The starting design is a nanobody (VHH) directed at a cyclin-dependent kinase from Sordariomycetes fungi. Residues are numbered sequentially along each chain, not by an antibody scheme.

Target: MRLPVKHYTIESPLVPVINGEPWSHYEFRYRVKYGTSFGVITSRDTSCRQFLMRTISGPDTDEKIQRVRQLCHDNIVKGIEIYTFEPESYILVSEFMPTTIQHVCRSPKYPNELQLSSILFQVLQGLQFLLRSELFYEQLTCANLLISLSGDVKICEVDSCSRSGSFAAVSRSFSKVVMKLMDKEKNSEAVIGLTRPGDWSSDALSFFSSTTTTSSDFGDLLQHPFLQKRKKEELTWLVHYVLITAHHSRA

Starting design: QVKLEESGGGSVQAGGSLRLSCAASGHINRIFLMGWFRQVPGKEREGVARILVALDSTWYADSVRDRFTISQDNAKNTVYLQMNSLKLEDTAIYYCTLRQMGTPDSPTGEVVWGQGTQVTVSS

Backbone model:
Amino acid sequence: MRLPVKHYTIESPLVPVINGEPWSHYEFRYRVKYGTSFGVITSRDTSCRQFLMRTISGPDTDEKIQRVRQLCHDNIVKGIEIYTFEPESYILVSEFMPTTIQHVCRSPKYPNELQLSSILFQVLQGLQFLLRSELFYEQLTCANLLISLSGDVKICEVDSCSRSGSFAAVSRSFSKVVMKLMDKEKNSEAVIGLTRPGDWSSDALSFFSSTTTTSSDFGDLLQHPFLQKRKKEELTWLVHYVLITAHHSRA
Amino acid sequence: QVKLEESGGGSVQAGGSLRLSCAASGHINRIFLMGWFRQVPGKEREGVARILVALDSTWYADSVRDRFTISQDNAKNTVYLQMNSLKLEDTAIYYCTLRQMGTPDSPTGEVVWGQGTQVTVSS
């Protein structure tokens, strides 16, 4: 009598893994580039809901997949299902997100301080969750931050986190994200600082300066007075503006 | 059906470069991936490089990593293989391949092969 194969227990929040290709369940619509390329797909059921798809591949893919399956947080892009069709290469289906913070950074208008505070609070909550899971998102960029029409900001590509990283690298990457949101005149990317600091309140400037602290997590930064200004509802208007202006600027 | 037109093969000295092209035509619905295999006579075909066209995601065999680059032109249903720093062991017949996206009735998509193009590297 052969012993049964490994019993794989899937807890309630785990993202399921499905053998095969996604095409029986999803129809491919088009590709978008959010820093990396995503496919926009729709479910073949009557809901015809939109989703994103991307690959996870390369060495250590098994660990990366377990990470994506287990991480669940309001500020992390939610995984839906994972398809395996060849060794060491997976397709992740995740919730749909219409744009990125990179598009916010490239928009002609700066976010106001309610909007900026709302973005930065959500990014920090996501990063703090990752740090508490002993994961270091050391190369965070505006392109890795997705934003919904309702103003939800979510970190994507968490499979790229390091377990052997440092808080200092994460904090430095976050400081650069803050700088890009506050300074569209980025002629000095190598130098962290603002071209027009006078355009910002003292609380906003204090927050930006505090992003270079030597602490071991974001706990103190999450309590900064600037983040108390946040009003997530205001992000809806920013996202609409960003989507409209990106479209109309392509003459 | 779907046809693949390969071009860009030929002879080159070691250390030189070649660029292969593979254009898909015919009843093309939705391309999942395109790529190249190569074959030395008397040996099995081996994967060289592929791109998941829908996701712009690349893969390379270890023997060609950092020397070969696969890219695509979606508007033309065409992929390119830029082969730099060519070595004698890169001499082979290079076959383009294409896999289409599946459907609910046929979840694994159709696979199409090109006729092959010779690449010869000499000293």

The binder sits against target strands and neighbouring loops. Its CDR1 and CDR3 meet the target's aromatic W23, while CDR2 reaches target F28, T55 and F85. Binder R50 and R99 form salt bridges with target E86 and E21, respectively. All structures and effects on binding here are a model's plausible guesses, not measurements.

Binder F32 packs against target E21, W23, F85 and I91, while G102 grazes target W23 and R44. What does F32V+G102F do?

Prediction: The pair is strongly deleterious, leaving no reliable pose. Removing a ring from a hydrophobic patch could be responsible, as could crowding at the former glycine.

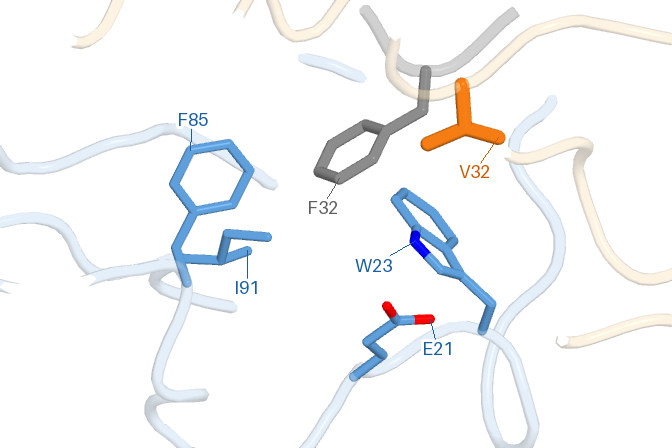
F32V beside target E21, W23, F85 and I91, with the old side chain gray, the new one orange and target residues blue. Dashes in these pictures mark polar contacts in a single prediction; the text follows the consensus of the predictions, so the two can differ.

Binder L55 rests on target M53 and R54, and G109 just brushes target E21. How does L55K+G109R fare?

Prediction: It is strongly deleterious, and the binder's placement becomes uncertain. Lysine may bring an unwelcome charge into a partly nonpolar site, though the arginine could also contribute.

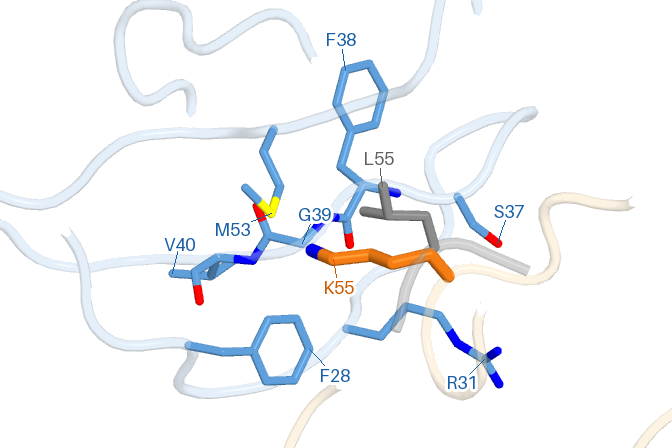
L55K laid onto the earlier pose, near target F28, F38 and M53.

Binder D56 lies at the edge of target R31 and S37. What if it changes together with the ring that meets target W23 and F85, in F32A+D56S?

Prediction: The effect is strongly deleterious. S56 hydrogen-bonds to target R31, but A32 keeps no stable contact, presumably because a methyl group cannot fill the ring's space.

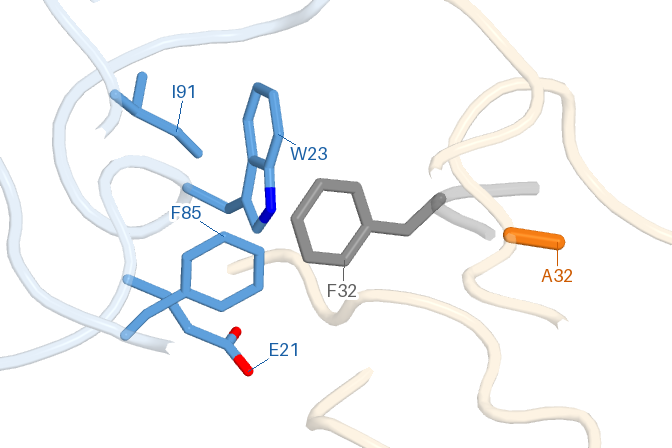
F32A with target E21, W23, F85 and I91.

Binder P104 leans on target R44, and L55 on target M53 and R54. What follows from L55F+P104D?

Prediction: This mutant is strongly deleterious, with no dependable pose. The ring may fit poorly, or losing proline may loosen CDR3.

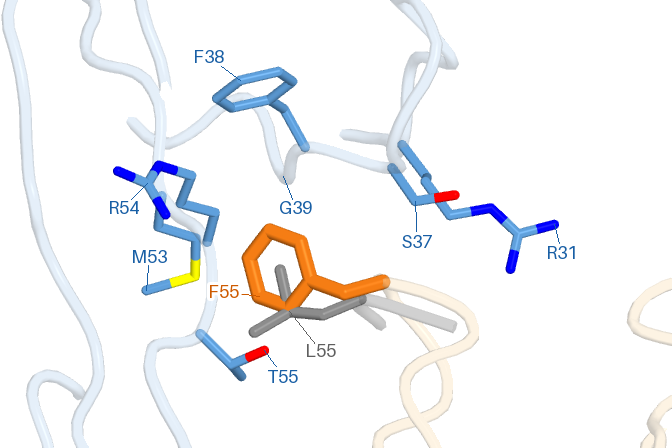
L55F laid onto the earlier pose, near target F38, M53 and R54.

How does F32M+D56L compare, replacing the ring beside target W23 and the aspartate near target R31?

Prediction: It is deleterious, though less so than the other position 32 mutants. M32 retains target W23 and F85 but loses E21 and I91, and L56 packs on target R31. Methionine plausibly replaces more of the ring's bulk than valine or alanine does.

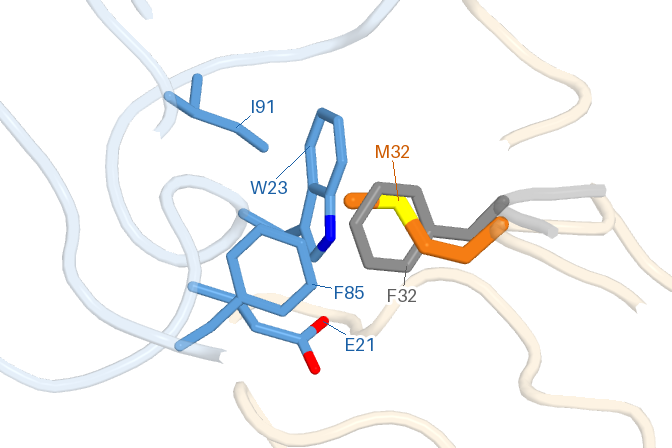
F32M with target E21, W23, F85 and I91.

Binder N29 has no lasting target contact, whereas M101 packs on target W23 and F28. What is the effect of N29P+M101L?

Prediction: The combination is beneficial and becomes the working design. L101 packs on target W23 and F85, and binder T108 hydrogen-bonds to target E21 as R99 loses its salt bridge there. P29 stays off the target. Leucine may fit the aromatic patch better and proline may stiffen CDR1, but their contributions cannot be separated.

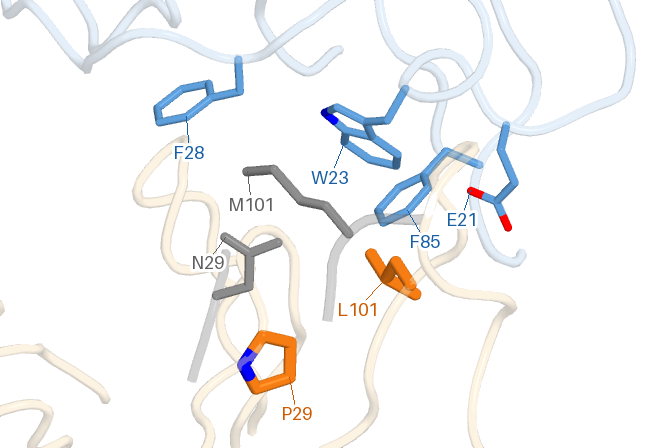
M101L+N29P, with target E21, W23, F28 and F85.

Binder I31 now contacts target W23 and F28, and L101 contacts target W23 and F85. Where does I31D+L101F lead?

Prediction: The result is strongly deleterious, and no convincing pose emerges. Burying a carboxylate against aromatic rings is probably costly, and F101 may be too large.

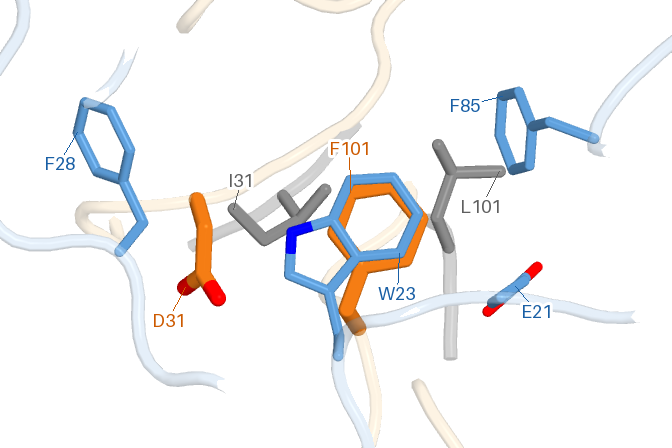
L101F+I31D, with target E21, W23, F28 and F85.

Binder L52 lies against target W23 and F85. What does L52F do alone?

Prediction: This replacement is beneficial and joins the working design. F52 packs on target T55 and F85, while binder L55 moves from target M53 toward F28 and F38. Some peripheral contacts disappear, but the larger ring probably fills this part of the interface better.

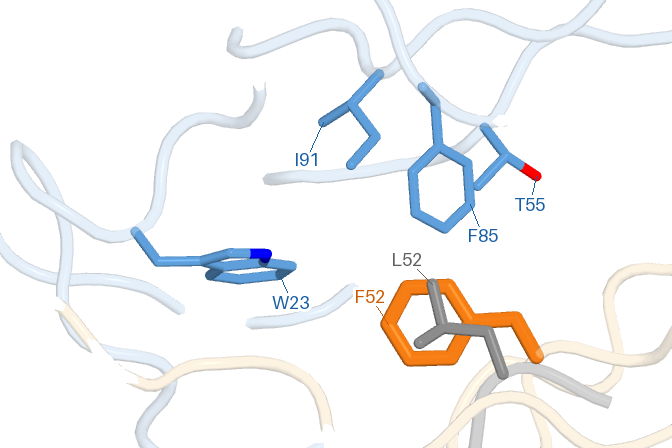
L52F with target W23, T55, F85 and I91.

Binder L55 touches target F28, S37 and F38, and the backbone of G102 hydrogen-bonds to target R44. How is L55I+G102A likely to turn out?

Prediction: These small changes are deleterious together. I55 keeps only target F28, and A102 loses the hydrogen bond. Leucine's branching pattern and glycine's backbone freedom may both matter.

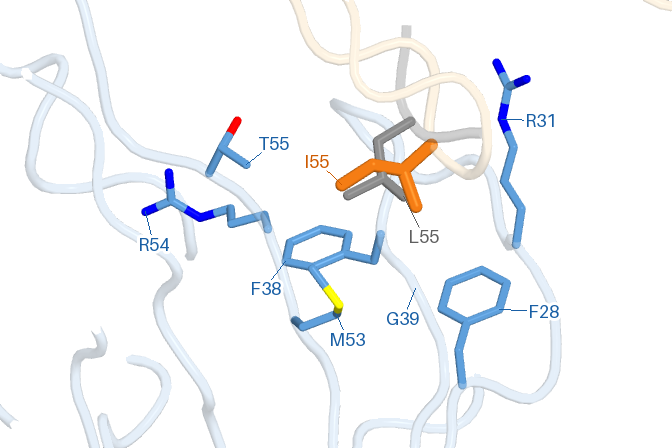
L55I with target F28, F38 and M53.

Binder W59 hydrogen-bonds to the backbone of target P87, and T103 skims target W23. What about W59M+T103K?

Prediction: The mutant is beneficial, and both replacements enter the working design. M59 packs along target F85, E86 and S89, and binder F52 regains target W23. K103 remains marginal to the interface, so methionine's flexible fit is the likelier explanation, though it is not tested alone.

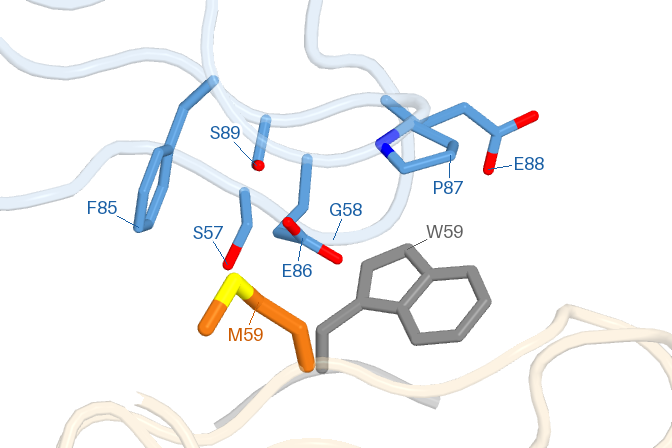
W59M with target F85, E86, P87 and S89.

With binder I31 on target W23 and F28, and G102 bonded to target R44, what comes of I31T+G102F?

Prediction: The outcome is strongly deleterious. F102 keeps the backbone bond and packs widely, including on target W23, Y26, F28 and M53. However, T31 loses target W23 and binder L101 loses target F85. The new ring may gain its contacts by displacing its neighbours, and threonine offers less nonpolar surface than isoleucine.

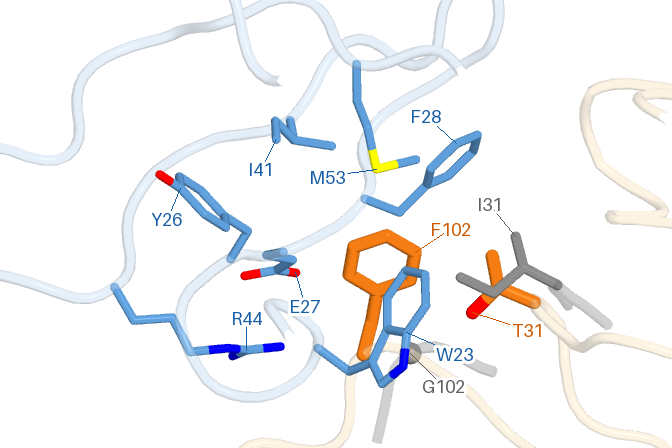
G102F+I31T, with target W23, Y26, F28, R44 and M53.

Binder M59 runs along target F85, E86 and S89, while L101 meets target W23 and F85. What does M59V+L101I change?

Prediction: It proves deleterious. I101 keeps both partners, but V59 only grazes target S57, P87 and S89, suggesting that valine lacks the necessary reach.

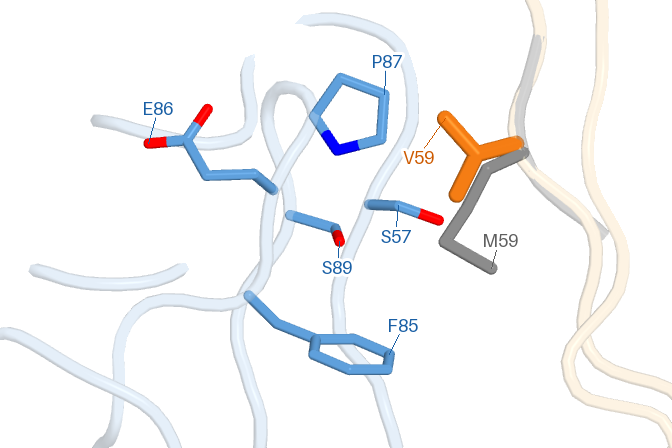
M59V with target S57, F85, E86, P87 and S89.

Binder L55 sits on target F28 and F38, and M59 on the stretch around target F85. How does L55S+M59H behave?

Prediction: The pair is strongly deleterious, and the pose becomes unreliable. Both replacements put polar groups where nonpolar chains pack, which probably undermines CDR2's fit.

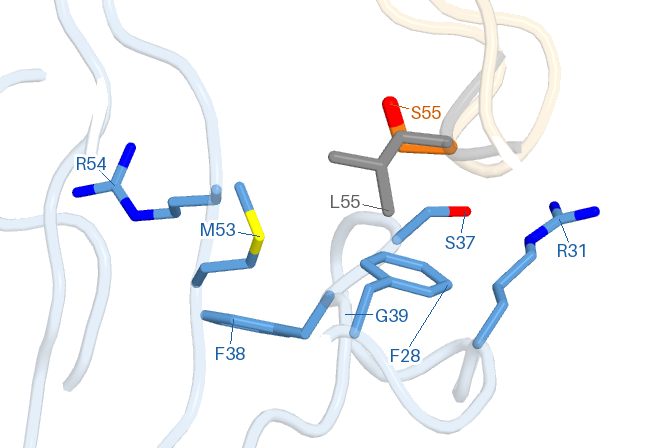
L55S laid onto the earlier pose, near target F28, F38 and M53.

Binder S57 packs on and hydrogen-bonds to target T55, and G102 bonds to target R44. What happens with S57K+G102I?

Prediction: A strongly deleterious change results. K57 only brushes target T36 and T55, and I102 has no persistent contact. Both original hydrogen bonds disappear, perhaps because these sites leave little room for larger residues.

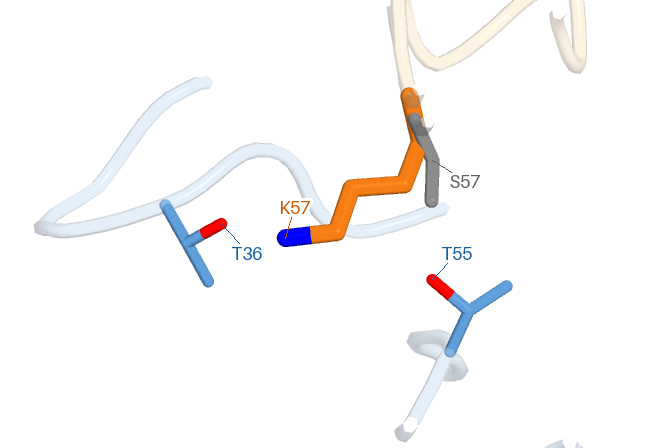
S57K with target T36 and T55.

Binder R50 packs against target E86 and forms a salt bridge with it. What does R50D do?

Prediction: By itself, this replacement is strongly deleterious. D50 makes no stable contact, the pose shifts, and binder F52 and A54 lose target W23 and F28, respectively. Exchanging a long, positive side chain for a short, negative one probably removes an anchor and repels the glutamate.

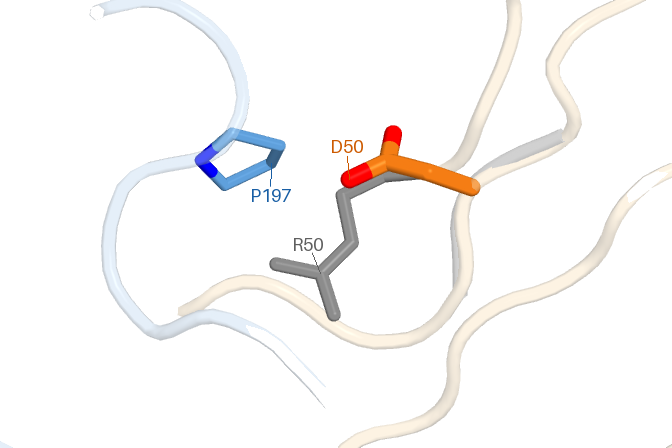
R50D with the old binder laid onto the new pose, showing target P197.

Binder R99 now forms salt bridges with target E21 and E86, and I31 packs on target W23 and F28. What is expected of I31V+R99H?

Prediction: This mutant is strongly deleterious. H99 hydrogen-bonds to target E21 but forms neither salt bridge, and V31 loses target W23. Binder F52 and M59 also lose target F85. Shorter side chains and the lost charge plausibly loosen the wider interface.

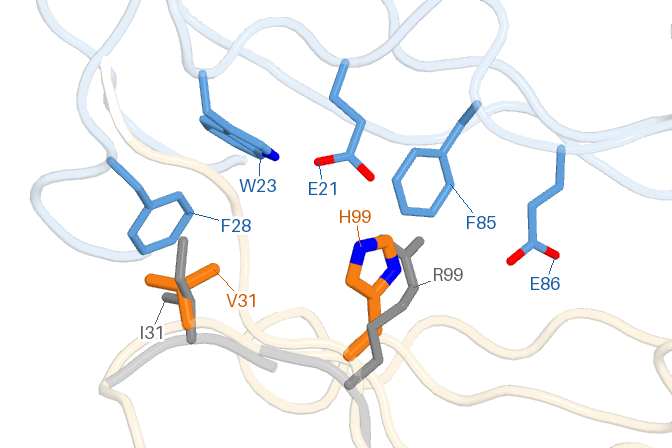
R99H+I31V, with target E21, W23, F28, F85 and E86.

The best design carries N29P+L52F+W59M+M101L+T103K. It is predicted to be far better than the start, with a confidently modelled interface.

Final design: QVKLEESGGGSVQAGGSLRLSCAASGHIPRIFLMGWFRQVPGKEREGVARIFVALDSTMYADSVRDRFTISQDNAKNTVYLQMNSLKLEDTAIYYCTLRQLGKPDSPTGEVVWGQGTQVTVSS

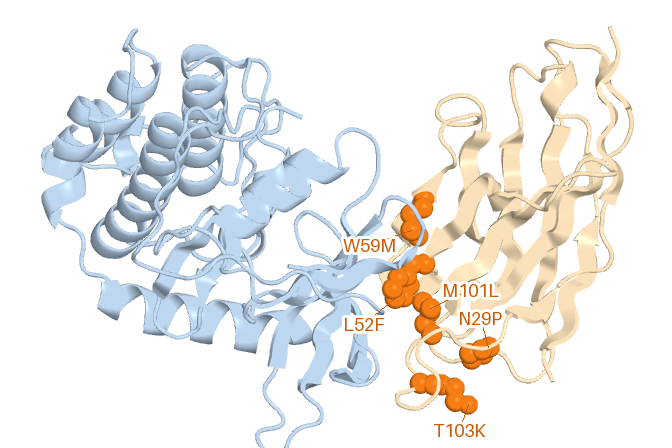
The final complex, with the target pale blue, the binder pale orange and side chains that differ from the start as orange spheres.

For this target, the predictions favor closely fitted nonpolar side chains over its aromatic W23, F28, F38 and F85. In the binder, that means isoleucine at 31, phenylalanine at 52, leucine at 55 and 101, and methionine at 59. They also favor keeping F32, although it is not among the final design's main contacts. Binder R50 and R99 supply long, positive side chains for target E86 and E21, while the small S57 and G102 hydrogen-bond to target T55 and R44.

The changes to avoid appear to be polar or shortened side chains at the hydrophobic positions, added bulk at 57 or 102, and loss of either arginine. Among these, only the charge reversal at 50 is tested alone, so the other preferences are inferred from paired replacements.